User: What surface of the target does this antibody cover?

Expert: The target is a cystatin-B-like protein from the loach Misgurnus anguillicaudatus. The antibody's variable domains cover a strand face rich in aromatic residues, the edge of a helix and several neighboring loops. All structures here are computed, and every effect on binding is a prediction from the modelled interface, not a measurement.

User: Here are the sequences.

Target: MASNWSSEKEATPEIQEICNRMKPFAEGSVGLTFSVFIAKQYIFQFNEDTHKMKYSIRVQGQDYYIHLEVAKSPVEELKFINCLLPRTADDPLPHF

Starting antibody: VH: EVQLQQSGAELVRPGASVKLSCTASGFTSTKRYIHWVKQRPEQGLEWIGRINPGDGSTRYAPKFQDKATITADTSSNTAYLQLSSLTSEDTAVYYCTRLEPEEFSLREYWGQGTTLTVSS VL: DIQMTQTTSSLSASLGDRVTISCRASQDVEGLLNWYQQKPDGTVKLLIYYAKKLESGVPSRFSGSGSGTDYSLTISNLEQEDIATYFCQQTYELPYTFGGGTKVEIK

Backbone model:
Amino acid sequence: MASNWSSEKEATPEIQEICNRMKPFAEGSVGLTFSVFIAKQYIFQFNEDTHKMKYSIRVQGQDYYIHLEVAKSPVEELKFINCLLPRTADDPLPHF
Amino acid sequence: EVQLQQSGAELVRPGASVKLSCTASGFTSTKRYIHWVKQRPEQGLEWIGRINPGDGSTRYAPKFQDKATITADTSSNTAYLQLSSLTSEDTAVYYCTRLEPEEFSLREYWGQGTTLTVSS
Amino acid sequence: DIQMTQTTSSLSASLGDRVTISCRASQDVEGLLNWYQQKPDGTVKLLIYYAKKLESGVPSRFSGSGSGTDYSLTISNLEQEDIATYFCQQTYELPYTFGGGTKVEIK
Repeated sequence: MASNWSSEKEATPEIQEICNRMKPFAEGSVGLTFSVFIAKQYIFQFNEDTHKMKYSIRVQGQDYYIHLEVAKSPVEELKFINCLLPRTADDPLPHF
Repeated sequence: EVQLQQSGAELVRPGASVKLSCTASGFTSTKRYIHWVKQRPEQGLEWIGRINPGDGSTRYAPKFQDKATITADTSSNTAYLQLSSLTSEDTAVYYCTRLEPEEFSLREYWGQGTTLTVSS
Repeated sequence: DIQMTQTTSSLSASLGDRVTISCRASQDVEGLLNWYQQKPDGTVKLLIYYAKKLESGVPSRFSGSGSGTDYSLTISNLEQEDIATYFCQQTYELPYTFGGGTKVEIK
């Protein structure tokens, strides 16, 4: 099995905090400024060999949705990986 | 209730083989690794190996590579540890373990242990 | 194989004491270090993973510290239920290996 992604979950304050910390990196990657950046849903995946956690997050923007990919190491270091835009609320969260 | 239930105590003769079982219940996924750990009286814990139930792949500590065979049956959520050519060195308690990751934390479950006694 | 050393095999302490248990790895394990508690009845429970993170439901009197090759488990206020043997384990590379254990007793 390539991955064990969770079922889709409603965002929590902890997920929103991850999004807030990753926002500048997402903005830099696409050359935009996001005036609205609200986490809505997410899925996560744990790799038992590397102990890395991955998050795939649906973020509500002003005029569209954004899919945000974030990795977290065992030592709690967060890393922006990618974002996809424009998305709709109905687009499935990708399995990175 | 989330748990790992291990098979009952075994008393076996030297030279025989034995197959211990570990059944997972209450978990949301059947694809997590199952690890096996040995503990001899007054000794520490030794990692034996693990199986990926999703594809059947295994890894073993070198010490156990010719002693242990780990298998799994996904239809019954059960992993097995087979020990061959038993000697008194194999007398121990054997545990199975499994991770259950959450979005911000990690939980690890242990079976209750199975006592194996190898006696002539 | 990475050797995990707990030089103290047993210790005695009074209720309410601060107890520190040490674990040394033969090479850098990059914080992939667990602590386990084994009660006298044989029950084993993960306390600390990734050197410092408490598993859910573990009392806050337990804490982990260290990096590189040197790690510690601290019990800030020893209670009767903490009578157990404590093992460290590295999960940095296969085969995973455990320390020899430190038995904690009430004097």

I use H: and L: for the heavy and light chains and no prefix for the target, numbering sequentially along each chain. Each trial edits the template, meaning the best design so far. Were the binder to carry H:Pro101→Tyr, how would it fare?

Expert: Likely worse than the template. In the third heavy-chain loop, CDR-H3, the proline rests on Phe46. Tyrosine also reaches Phe44 and Glu48. H:Arg50 gains a salt bridge to Asp49, but H:Arg32 loses its own to Glu48. The extra reach may not repay the loss of a compact ring that stiffens the loop.

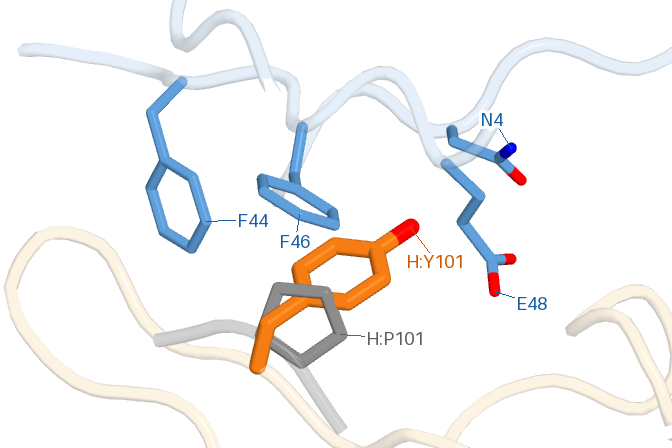
H:Pro101→Tyr near Phe44, Phe46 and Glu48, with the old side chain gray, the new one orange and target residues blue. Throughout, dashed lines are the polar contacts of just the one model drawn; the text follows the consensus of the predictions, so the two can differ.

User: Does the H:Lys31→Glu variant bind less or more avidly than the template?

Expert: More avidly, by prediction, so it becomes the template. This CDR-H1 lysine only brushes Asn4 and Glu48, and glutamate just grazes Ala2, Ser3 and Asn4. The benefit may be indirect: H:His35 now hydrogen-bonds to Glu48, H:Leu99 packs against that residue, and H:Arg50 pairs with Asp49. Meanwhile, hydrogen bonds from the H:Tyr33 backbone to Glu48 and from L:Tyr50 to His51 disappear.

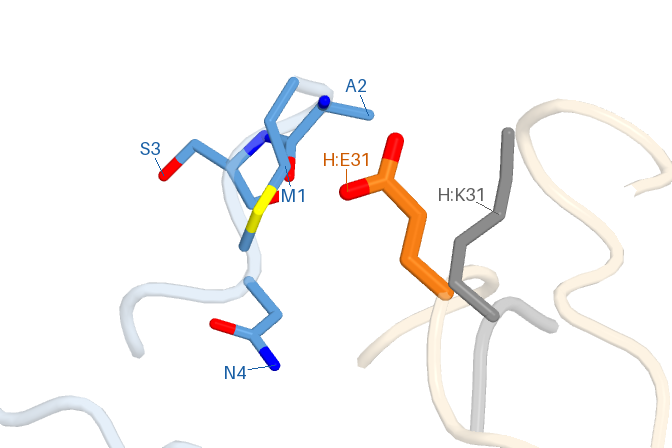
H:Lys31→Glu beside Met1, Ala2, Ser3 and Asn4.

User: Is the L:Tyr96→Arg variant a stronger binder?

Expert: No, it is predicted to be weaker. The CDR-L3 tyrosine hardly meets Glu48, and arginine only skims Glu48, Asp49 and His51, forming no salt bridge. The hydrogen bonds lost in the previous trial return, but H:His35 and H:Leu99 let go of Glu48, and H:Arg32 loses its bond to the Phe46 backbone. Arginine seems to unsettle the neighboring contacts.

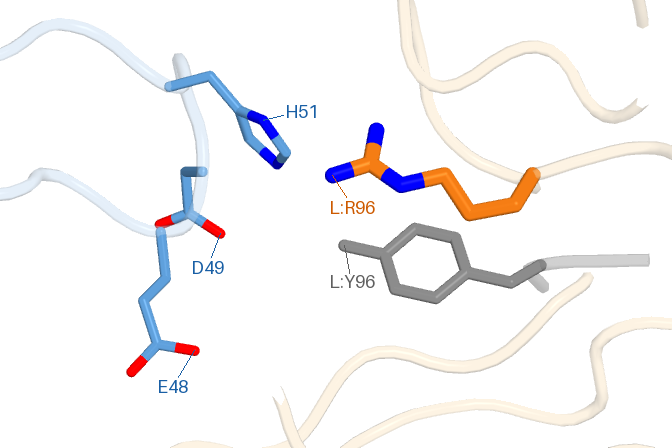
L:Tyr96→Arg with Glu48, Asp49 and His51.

User: How would the binder fare with H:Leu99→Ile?

Expert: Likely better, and the edit joins H:Glu31 in the template. Either side chain packs against Glu48 from the base of CDR-H3, while L:Tyr50 regains its hydrogen bond to His51. Isoleucine branches closer to the backbone and may steady the loop, though the contacts say little about why it helps.

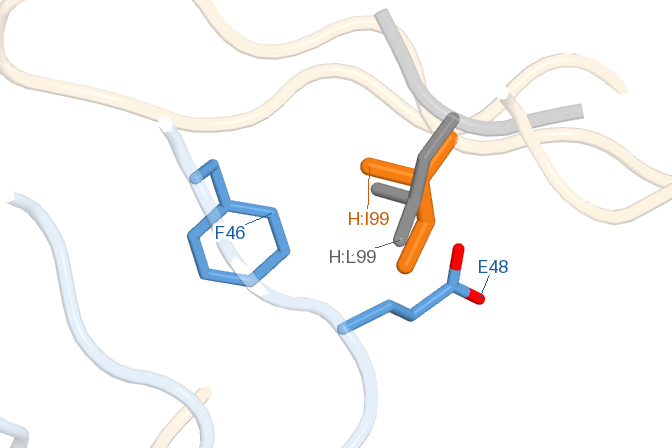
H:Leu99→Ile next to Phe46 and Glu48.

User: On this template, does L:Tyr96→Arg bind less or more avidly?

Expert: Less avidly, the predictions say. Where tyrosine grazed Glu48, arginine now hydrogen-bonds to the backbone of Glu48 and Asp49. The H:Tyr33 backbone also bonds to Glu48, and L:Tyr50 to the His51 backbone. However, H:Ile99 shifts from Glu48 to His51, and the bonds from H:His35 to Glu48 and H:Arg32 to Phe46 break again. The new bonds apparently do not replace the old arrangement.

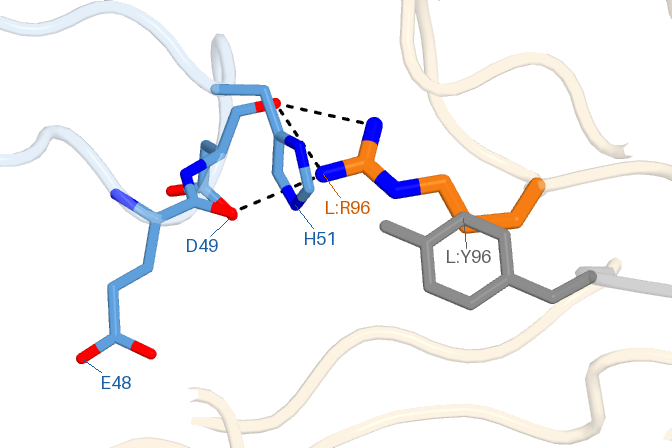
L:Tyr96→Arg alongside Glu48, Asp49 and His51.

User: Does H:Glu103→Lys make a stronger binder?

Expert: No, a far weaker one is predicted. This CDR-H3 glutamate hydrogen-bonds to Tyr42, lies against Phe44 and bonds to Tyr55 through its backbone. The lysine variant cannot be placed reliably, so its contacts are unknown. A long, positively charged side chain may fit this aromatic patch poorly.

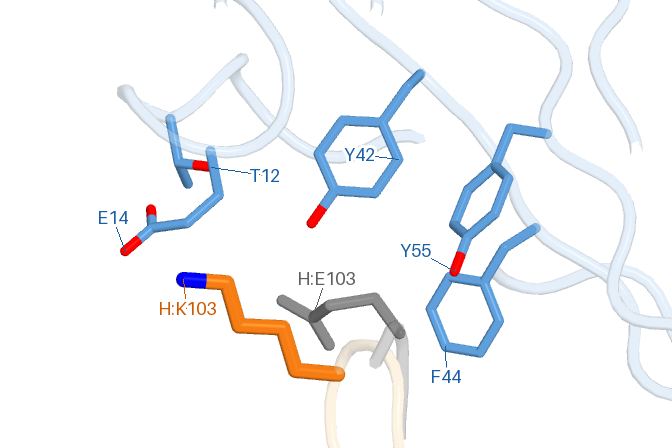
H:Glu103→Lys laid onto the earlier design's pose, with Tyr42, Phe44 and Tyr55.

User: Were the binder to carry H:Glu103→Pro, how would it do?

Expert: Likely better, so proline is carried forward. It trades the hydrogen bond to Tyr42 for packing against that ring, while keeping the Phe44 contact and the backbone bond to Tyr55. A nonpolar ring plausibly suits these aromatics and holds the loop in a useful shape.

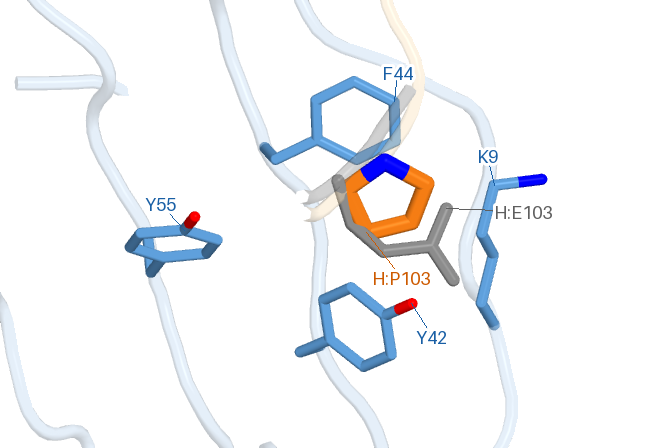
H:Glu103→Pro among Lys9, Tyr42, Phe44 and Tyr55.

User: Is binding less or more avid with H:Glu102→Leu?

Expert: Far less avid, as modelled. The glutamate, now between two CDR-H3 prolines, makes only glancing contact with Phe44 and Met53, yet leucine leaves no trustworthy binding pose. The contacts do not explain so large a drop.

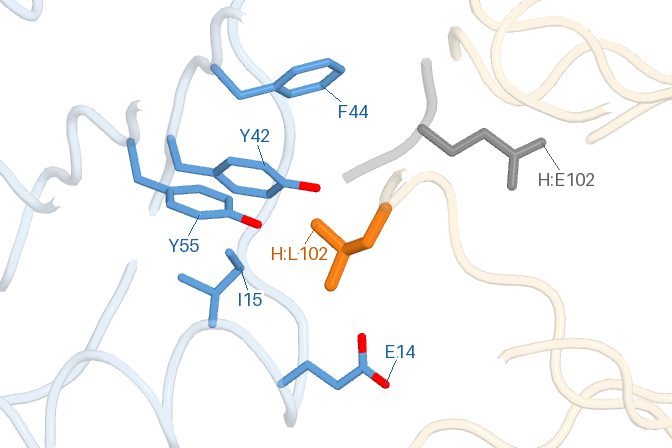
H:Glu102→Leu with Glu14, Ile15, Tyr42, Phe44 and Tyr55.

User: With H:Pro103 in place, is the L:Tyr96→Arg variant stronger?

Expert: No, it is again expected to be weaker. Neither residue now touches the target consistently. H:Arg32 and the H:Tyr33 backbone engage Glu48, but the links from H:His35 to Glu48, H:Arg50 to Asp49 and L:Tyr50 to His51 are lost. The H:His35 bond goes on each template given this edit, suggesting that tyrosine supports the site indirectly.

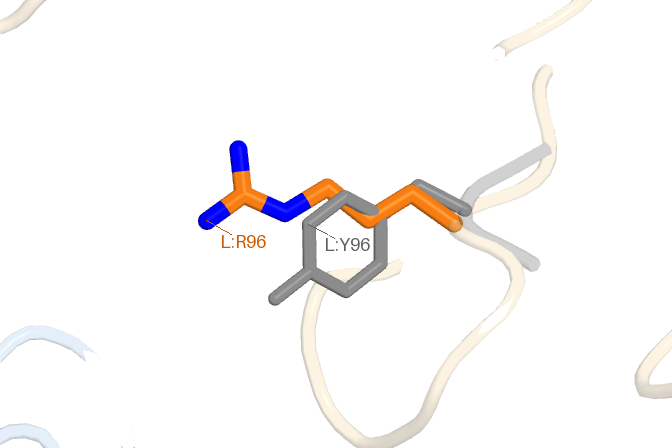
L:Tyr96→Arg, with no target residue near enough to draw.

User: How would L:Leu94→Phe fare?

Expert: Likely on par with the template, which keeps its leucine. Neither side chain at this CDR-L3 position makes lasting contact with the target, so the larger ring presumably has nothing to add.

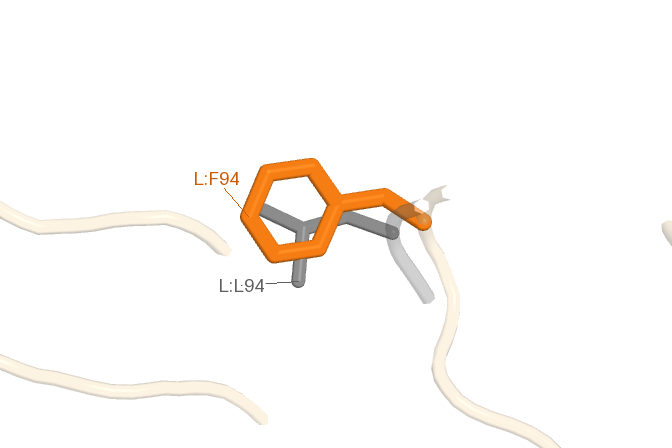
L:Leu94→Phe, with no target residue within drawing range.

User: Does the H:Pro103→Asp variant bind less or more avidly?

Expert: Far less avidly, by prediction. Aspartate keeps proline's contacts with Tyr42, Phe44 and Tyr55, and adds a salt bridge to Lys9 and a hydrogen bond to Tyr42. Other polar links appear, including L:Lys53 with Glu76, but H:His35 and H:Ile99 release Glu48, and H:Arg32 loses a bond to the Ala2 backbone. Pressing a short, charged side chain against aromatics while freeing the loop may cost more than these bonds return.

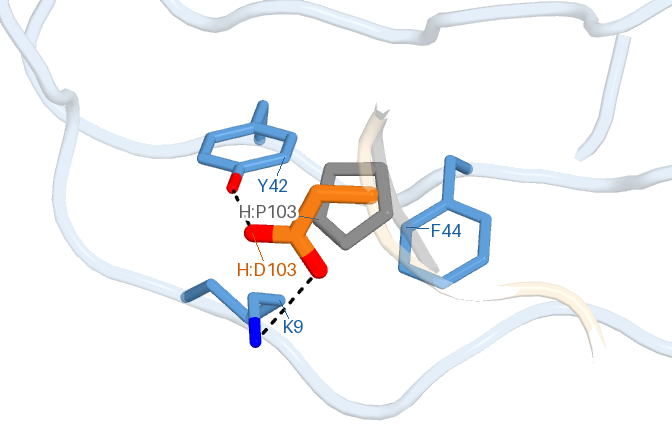
H:Pro103→Asp near Lys9, Tyr42 and Phe44.

User: Is the L:Leu32→Glu variant a stronger binder?

Expert: No, the prediction is weaker. This CDR-L1 leucine nestles against His51 and Pro74. Glutamate touches and hydrogen-bonds to His51 but gives up Pro74. New contacts form with Glu48 and Glu76, while H:His35 loses Glu48, H:Phe104 loses Ile18 and L:Tyr50 loses its bond to His51. Nonpolar packing seems to suit this spot better.

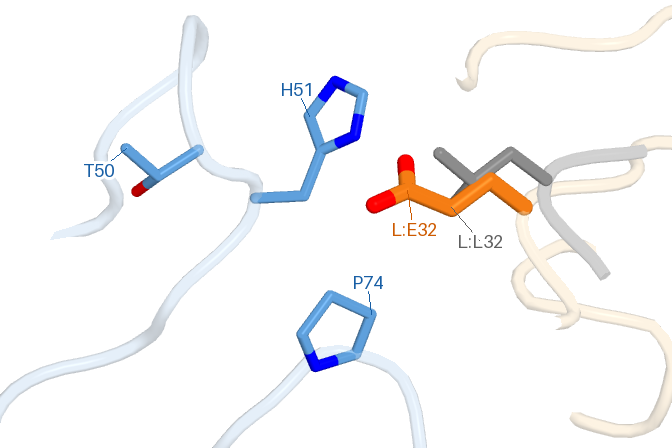
L:Leu32→Glu beside Thr50, His51 and Pro74.

User: Were the binder to carry H:Pro101→Leu, what would happen?

Expert: It would likely fare far worse. Leucine keeps proline's Phe46 contact and adds Met53. H:Pro103 now packs on Tyr55 and the H:Tyr33 backbone bonds to Glu48, but H:Phe104 slips off Tyr55 and H:Leu106 off Phe46. As with tyrosine, a larger, more flexible residue appears to disturb how the loop sits.

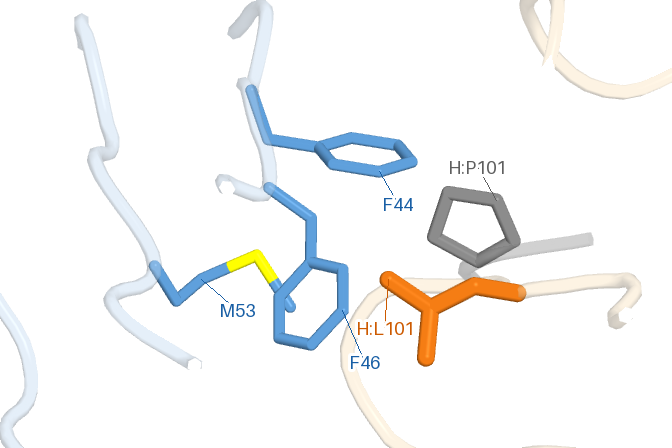
H:Pro101→Leu with Phe44, Phe46 and Met53.

User: Does H:Glu102→Arg bind less or more avidly?

Expert: Predicted binding is far less avid. Glutamate's light touch on Phe44 and Met53 gives way to a complex with no dependable pose. Charge reversal cannot be the whole explanation, since neutral leucine also fares badly.

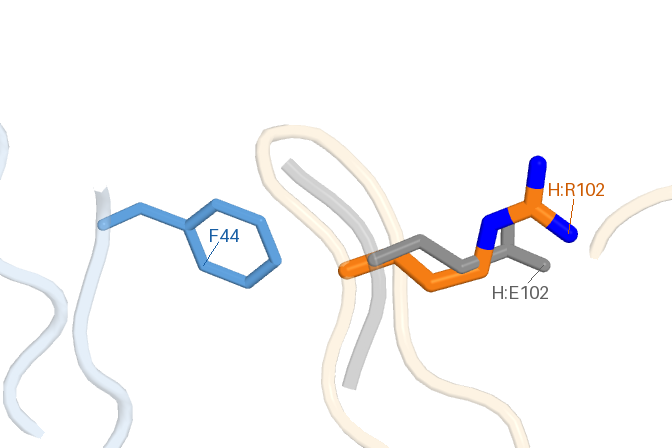
H:Glu102→Arg laid onto the earlier design's pose, near Phe44.

User: Is the H:Glu102→Met variant stronger?

Expert: No, it is computed to be far weaker, again without a reliable pose. Methionine is unbranched and roughly glutamate's size, which suggests that the acidic group itself matters. It may help shape the loop, as its faint contacts with Phe44 and Met53 offer no explanation.

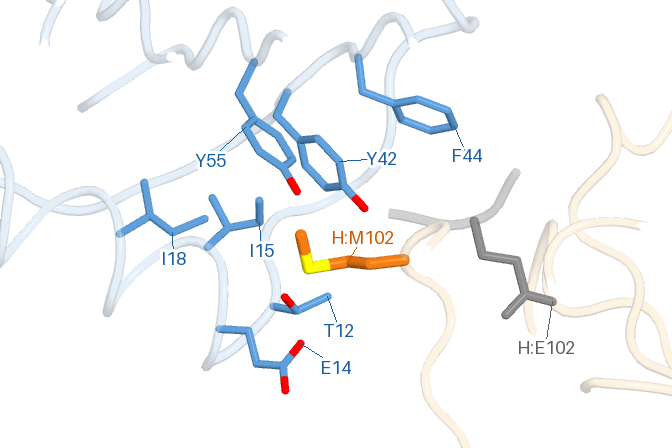
H:Glu102→Met with Glu14, Ile15, Ile18, Tyr42, Phe44 and Tyr55.

User: Which design comes out best overall?

Expert: The one combining H:Lys31→Glu, H:Leu99→Ile and H:Glu103→Pro. It is predicted to bind far better than the start, with a confidently modelled interface.

Final antibody: VH: EVQLQQSGAELVRPGASVKLSCTASGFTSTERYIHWVKQRPEQGLEWIGRINPGDGSTRYAPKFQDKATITADTSSNTAYLQLSSLTSEDTAVYYCTRIEPEPFSLREYWGQGTTLTVSS VL: DIQMTQTTSSLSASLGDRVTISCRASQDVEGLLNWYQQKPDGTVKLLIYYAKKLESGVPSRFSGSGSGTDYSLTISNLEQEDIATYFCQQTYELPYTFGGGTKVEIK

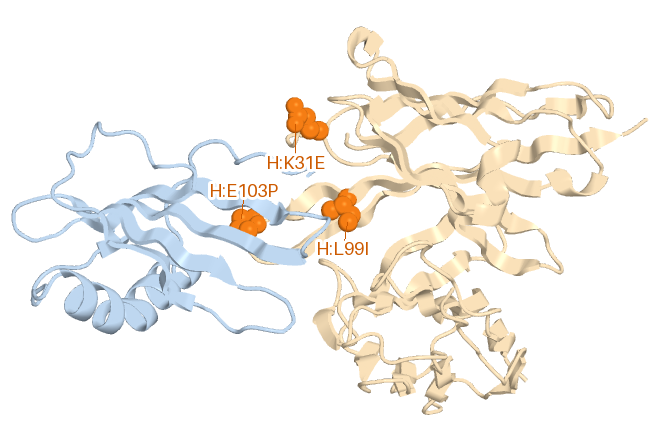
The whole final complex, with the target pale blue, the binder pale orange and side chains that differ from the start as orange spheres.

User: What does this target want from a binder?

Expert: The predictions favor a firm, largely nonpolar CDR-H3 on the aromatic face. H:Ile99, H:Pro101 and H:Leu106 cover Phe46, H:Pro103 meets Tyr42 and Phe44, and H:Phe104 spans Tyr55 and the helix residues Glu14, Ile15 and Ile18.

The acidic loop suits polar partners: H:His35 for Glu48, and H:Tyr33 and H:Arg50 for Asp49. Nearby, H:Arg32 bonds to the backbone of Ala2 and Phe46. His51 and Pro74 suit the nonpolar L:Leu32 and the aromatic L:Tyr50. Of these positions, only H:99, H:101, H:103 and L:32 are tested by edits.

The predictions also favor H:Glu31, H:Glu102 and L:Tyr96, despite their scant direct contact. They argue against bulkier residues at H:101, lysine or aspartate at H:103, glutamate at L:32, arginine at L:96 and giving up the acid at H:102. Above all, they discourage adding a local contact at the expense of loop shape or the surrounding interface.